# Minibinder variants against an AraC effector-binding domain

The target is an AraC effector-binding domain-containing protein from Bacillaceae.

Target sequence: MKPTIVEHKQLHLIGIPCVSLNSMKSKFENAKESLFSIAKYLPGVVNERVHYGIWPVSDSQDNPDTHVYILCVEVESFDNVPDWFTKITLPKQRCVVVTNDDHNFNVAGEALHSYIERNNLKVSSNGLQYRICEKYNHDGEGYSRYTLPILS

Starting binder sequence: SPDDIVDKKIVEKFEKTANKIYEEFEKEIKKVPPEKAEALFLKYAKKVQKEANKFKKGSLKNKLFIYSILFNTIYDMRKLLIKYLKEKQ

All structures here, and the effect of every swap, are inferred from a prediction model rather than measured.

## L64F

The swap L64F, made in helix 3 of the starting design, is predicted to be strongly deleterious. The binder's Leu64 rests against Pro17, Val68 and Ile70, a hydrophobic patch on the target's strands. The phenylalanine variant cannot be placed reliably on the target, so its contacts are unknown. The rigid ring may fit poorly where the smaller leucine sits. The starting design remains the template, the best design so far and the base for the next variant.

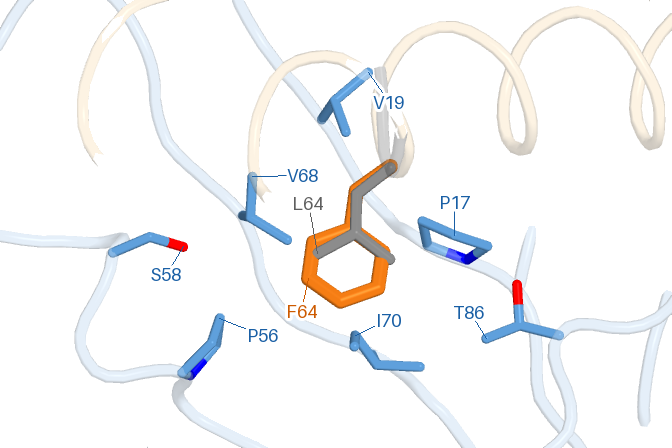
L64F, with the old side chain in gray, the new one in orange, and target residues including Pro17, Val68 and Ile70 in blue. Only one of the repeated predictions is pictured each time, with dashes for its possible hydrogen bonds; the text counts only contacts that most of the models share.

## I74L

With I74L, the variant ranks about level with the template. The binder's Ile74, further along helix 3, touches Trp84 in a target loop, and leucine does the same. These hydrophobic side chains are equal in size, and moving the branch point appears to matter little to the tryptophan. The template keeps Ile74.

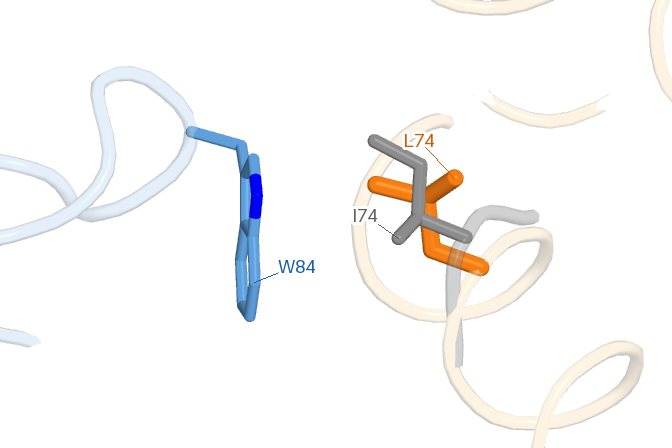
The I74L swap beside target Trp84.

## F65L

Predicted affinity is lower with F65L. In the template, Phe65 extends from helix 3 to the target's Val19, Thr66 and Val68. The leucine variant yields no dependable binding geometry for comparison. Leucine is still hydrophobic, so one plausible reading is that this surface prefers the broad, flat face of a phenyl ring. Phe65 stays.

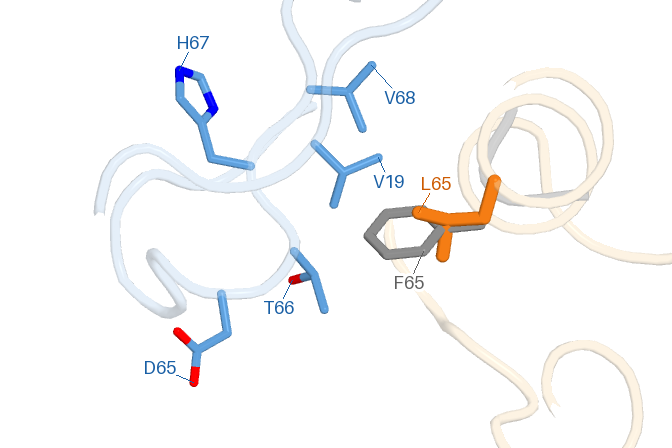
F65L, shown with target residues including Val19, Thr66 and Val68.

## D4L

The D4L variant ranks lower than the template. Asp4, in the binder's N-terminal loop, lies against the target's Asp59, whereas Leu4 meets the target's Ser58. Elsewhere, binder Lys8 and Phe65 pick up contact with target Leu21. Removing an acid from beside another acid might be expected to help, so the contacts do not explain the drop. The swap is not kept.

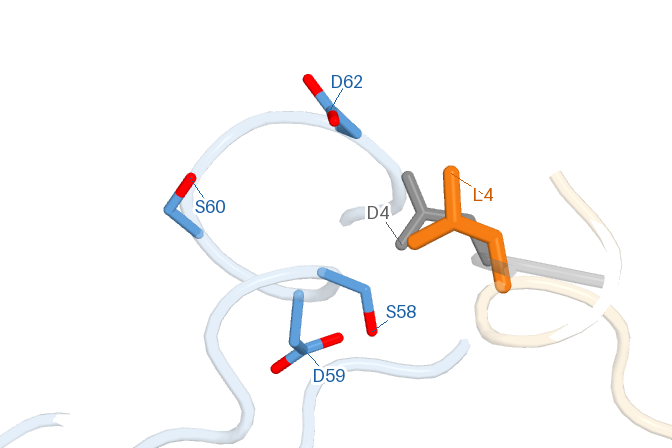
D4L near the target's Ser58, Asp59, Ser60 and Asp62.

## I74V

I74V is predicted to be beneficial. Valine retains isoleucine's branching next to the backbone but is a carbon smaller, and it still reaches the target's Trp84. The gains appear elsewhere on helix 3: binder Leu64 adds the target's Pro56 and Tyr130, and binder Phe71 adds the target's Ile38. A smaller side chain may let the helix settle closer, which would also explain why the equal-sized leucine makes no difference. This variant becomes the template.

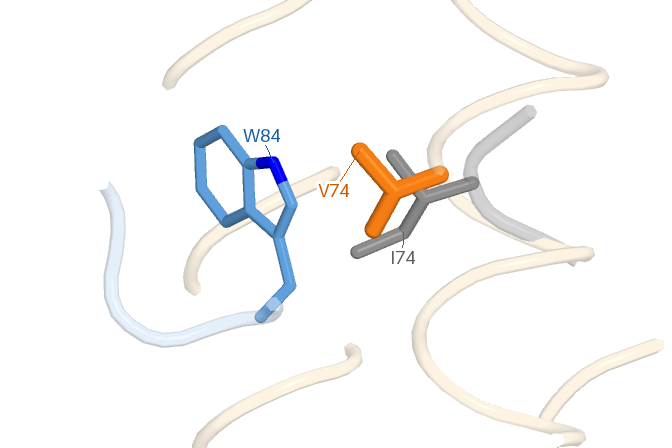
The I74V swap next to target Trp84.

## Q49W

Introducing Q49W lowers the predicted affinity. Gln49, in binder helix 2, touches the target's Asp83 and forms a hydrogen bond with it. Tryptophan keeps the contact without the bond. Binder Tyr75 gains target Asn30, but binder Ala45 parts from target Trp84, and binder Leu64 loses target Pro56 and Tyr130. These scattered changes suggest that the bulky indole shifts how the binder sits. The template is unchanged.

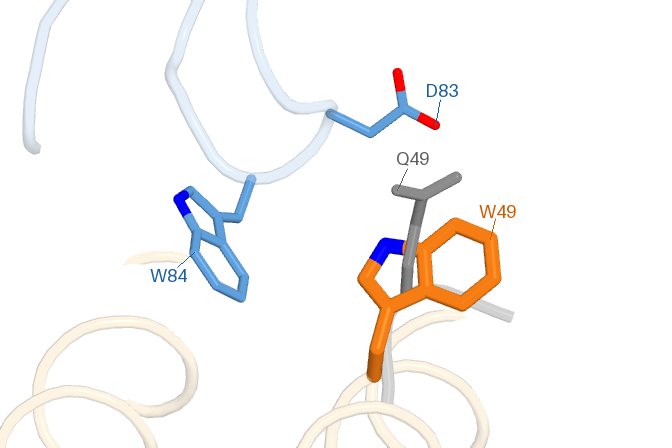
Q49W, with the target's Asp83 and Trp84.

## S68A

The S68A swap is predicted to be neutral. Ser68, in binder helix 3, lies against the target's Pro17 and Val19 and donates a hydrogen bond to the Pro17 backbone. Alanine has no hydroxyl to make that bond but still touches both residues. The bond therefore seems to add little, perhaps because a hydroxyl must give up bonds to water to form it. The template retains Ser68.

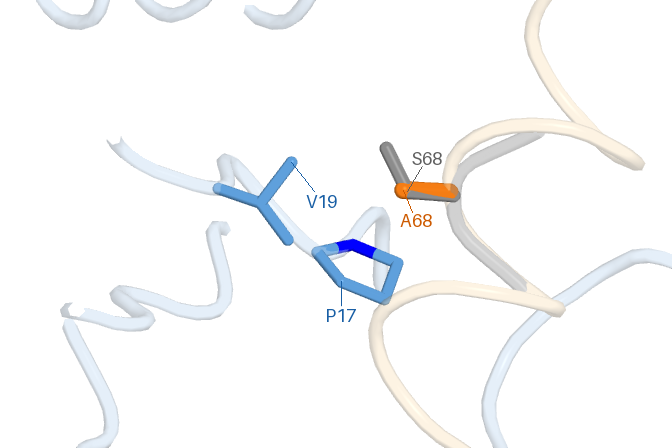
S68A alongside target Pro17 and Val19.

## Q49V

Q49V ranks higher than the template. Like tryptophan, valine gives up the glutamine's hydrogen bond to target Asp83 while staying in contact with that residue. Binder Tyr75 also loses touch with target Ile38, so the contacts offer no clear source for the gain. Since both swaps at position 49 remove the bond and their outcomes are opposite, compact size may matter more here than hydrogen bonding. Q49V joins I74V in the template.

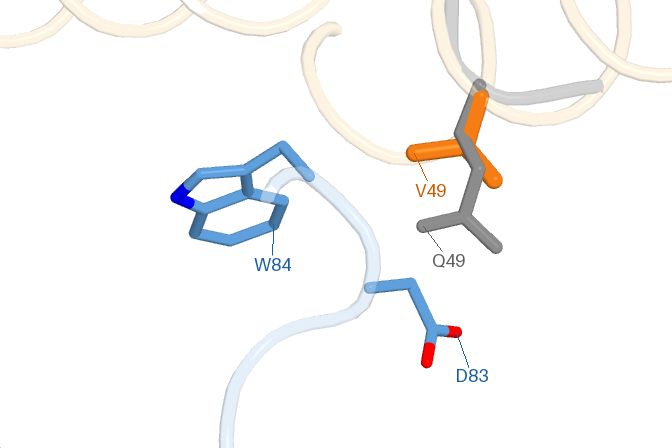
The Q49V swap near target Asp83 and Trp84.

## L64F + F71D

Together, L64F + F71D give a far lower predicted affinity. Binder Phe64 keeps the leucine's target partners, Pro17, Pro56, Val68 and Ile70, and adds Thr86, Ile88 and Tyr130. Binder Phe71 spans the target's Ile16, Ser34, Ile38, Trp84 and Phe85, of which aspartate retains only Ile16. Binder Leu42 gains target Trp84, but binder Tyr67 leaves target Pro17, and binder Tyr75 loses its hydrogen bond to target Ser37.

A short, charged side chain in a mostly hydrophobic pocket is probably costly. However, L64F is already strongly deleterious alone in the predictions, so the share due to F71D is unknown. Neither swap is carried forward.

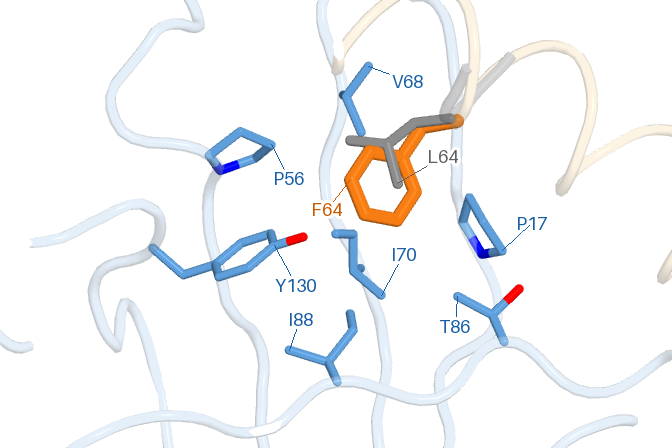
The L64F swap of this pair, among target residues including Pro17, Pro56, Val68, Ile70 and Tyr130.

## A45L + Y75F

The A45L + Y75F variant ranks far below the template. In binder helix 2, Leu45 touches target Trp84 just as alanine does, but nearby Val49 loses contact with target Asp83. In helix 3, Phe75 stays against target Ser34 while lacking the tyrosine hydroxyl that bonds to target Ser37. Crowding by the larger leucine, loss of that hydrogen bond, or both could be responsible, as neither swap is tested alone. Ala45 and Tyr75 remain.

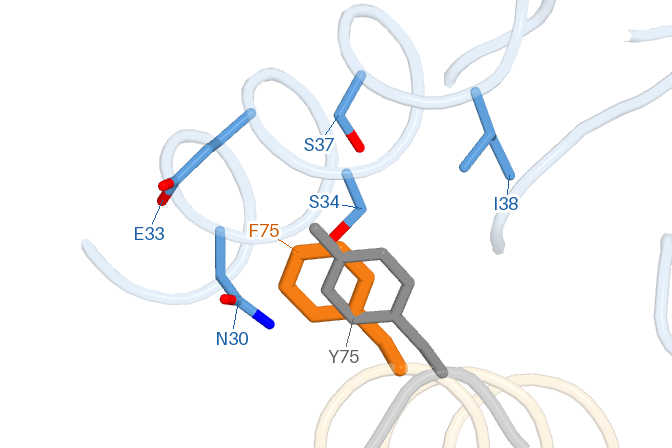
Y75F, with target residues including Ser34, Ser37 and Ile38.

## S68M

S68M is predicted to be deleterious. Methionine preserves the serine's contacts with target Pro17 and Val19, drops the hydrogen bond to the Pro17 backbone, and reaches nothing new. Alanine loses the same bond without penalty, so that is unlikely to be the cause. More plausibly, a long, flexible side chain is costly to hold in place and gains too little in return. The swap is set aside.

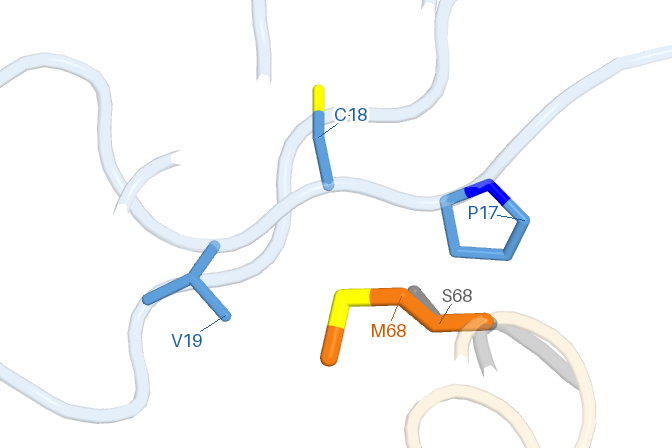
S68M beside the target's Pro17, Cys18 and Val19.

## D3N

Predicted affinity is essentially unchanged by D3N. Asp3, in the binder's N-terminal loop, only grazes target Ser58, while Asn3 forms a hydrogen bond to it through its own backbone. That bond does not use the new amide, and the combination of an added bond and a removed charge has no evident net effect. The template keeps Asp3.

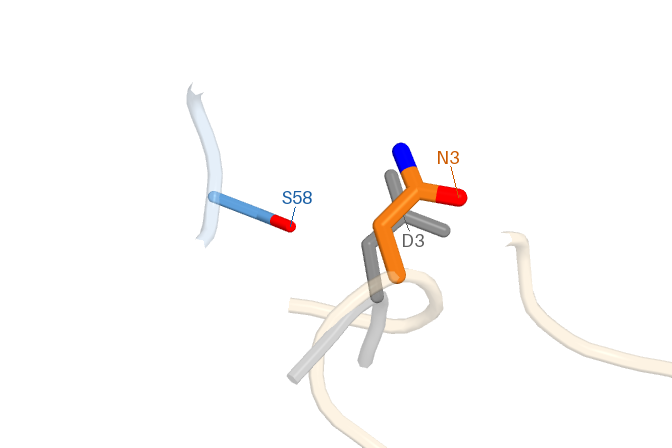
The D3N swap next to target Ser58.

## L64Q

The variant carrying L64Q ranks much lower. Binder Leu64 fits among the target's Pro17, Pro56, Val68 and Ile70, whereas glutamine loses both prolines. The hydrogen bond from binder Tyr75 to target Ser37 also disappears. Glutamine is near leucine in size, but its amide probably finds no polar partner in this patch. Taken with L64F, this suggests that the site needs both a nonpolar side chain and a suitable shape. Leu64 stays.

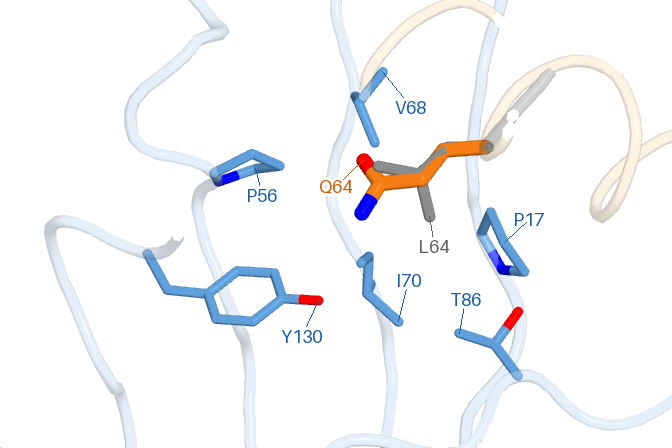
L64Q amid target residues including Pro17, Pro56, Val68 and Ile70.

## S68P

With S68P, predicted affinity falls sharply. Proline still touches target Pro17 but loses both the serine's hydrogen bond to that residue and its contact with target Val19. Proline also lacks the backbone NH that a helix uses for internal hydrogen bonds. Given that alanine is tolerated here, the likely problem is distortion of helix 3, which bears most of the binder's interface. The template does not change.

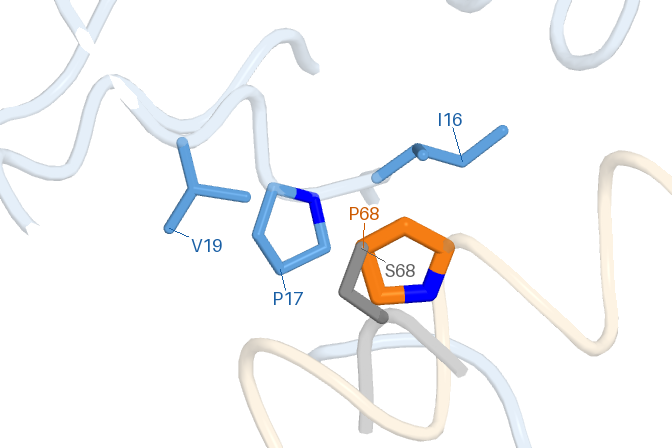
S68P, shown with target Ile16, Pro17 and Val19.

## K8F + S68F

The pair K8F + S68F is predicted to be beneficial. Lys8, in binder helix 1, makes only marginal contact with target Asp65 in the template, whereas Phe8 lies against both Asp65 and Thr66. Binder Phe68 gives up the serine's hydrogen bond, keeps target Pro17 and Val19, and extends to target Lys27. Binder Leu64 loses its contact with Pro17.

Both rings seem to cover more of the target, and at position 68 a rigid ring may achieve what flexible methionine does not. The gain cannot be assigned to either swap separately. Both enter the template.

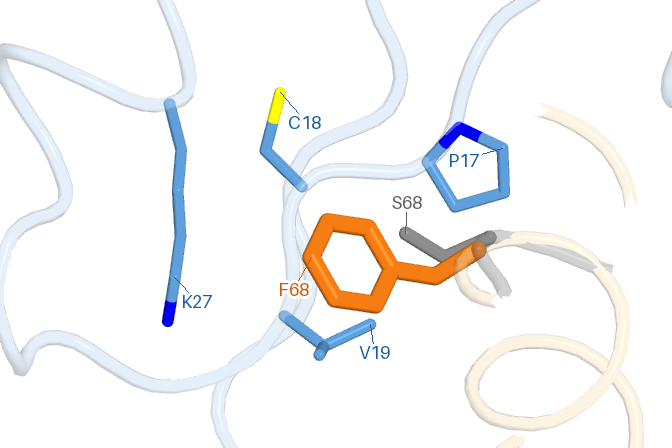
The S68F swap of this pair, with target Pro17, Cys18, Val19 and Lys27.

## F65Y

F65Y ranks lower than the updated template. Tyrosine meets the same target residues as phenylalanine: Val19, Thr66 and Val68. However, binder Phe8 loses target Asp65, and binder Phe68 loses target Lys27. The added hydroxyl may be hard to accommodate without displacing those rings, so aromatic character alone appears insufficient at this position. Phe65 is retained.

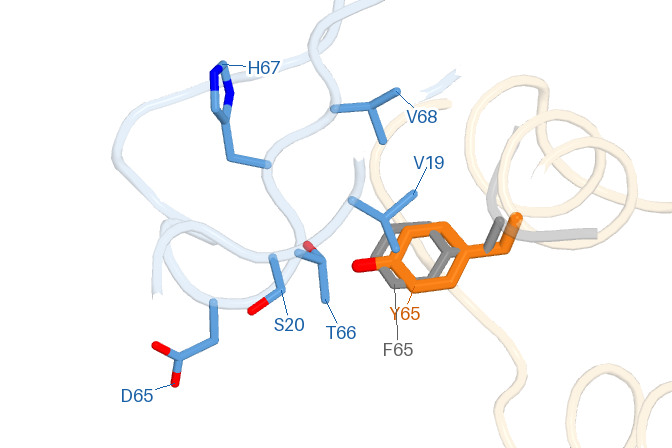
F65Y among target residues including Val19, Asp65, Thr66 and Val68.

## F65V + L70I

Combining F65V + L70I is predicted to be strongly deleterious. Binder Val65 reaches only target Val19, giving up the phenylalanine's contacts with Thr66 and Val68. Binder Ile70 touches target Trp84 as leucine does. Binder Phe8 also separates from target Asp65, and binder Arg78 from target Ile38. The shortened side chain at position 65 is a plausible cause, in line with F65L, but a contribution from L70I cannot be excluded. Neither swap is kept.

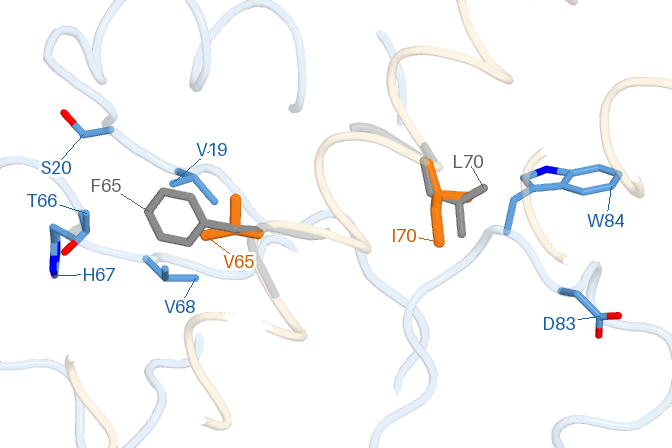
F65V + L70I, with target residues including Val19, Thr66, Val68 and Trp84.

## K8F + Q49V + S68F + I74V

The best design overall carries K8F + Q49V + S68F + I74V. It ranks far higher than the starting design, and its interface is predicted with confidence.

Final binder sequence: SPDDIVDFKIVEKFEKTANKIYEEFEKEIKKVPPEKAEALFLKYAKKVVKEANKFKKGSLKNKLFIYFILFNTVYDMRKLLIKYLKEKQ

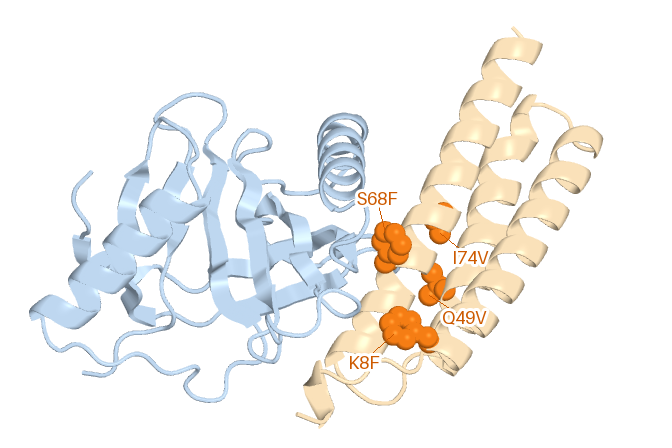
The whole final complex, with the target in pale blue, the binder in pale orange, and the side chains that differ from the start as orange spheres.

## What this target wants from a binder

The predictions favor an unbroken helix 3 that presents a largely hydrophobic face to the target's strands and its Trp84 loop. The clearest preferences are at binder positions 64 and 65. Leucine at 64 suits the patch around target Val68 and Ile70 far better than phenylalanine or glutamine. Phenylalanine at 65, across target Val19, Thr66 and Val68, outranks both leucine and tyrosine. Binder Phe71 occupies a broad, mostly nonpolar pocket, and binder Lys61 forms a salt bridge with target Asp59, although no variant isolates either contribution.

Near target Asp83 and Trp84, the predictions favor compact side chains, with valine ranking best among those tried at binder positions 49 and 74. Phenylalanines at binder positions 8 and 68 are favored as a pair. The hydrogen bonds made by binder Gln49 and Ser68 appear dispensable.

The predictions argue against polar groups in the hydrophobic patch at position 64, proline within the binding helix, and indiscriminate hydrophobic additions: leucine at binder position 4, tryptophan at 49 and methionine at 68 all rank lower. Nonpolar surface appears to help only where its size and shape fit the target.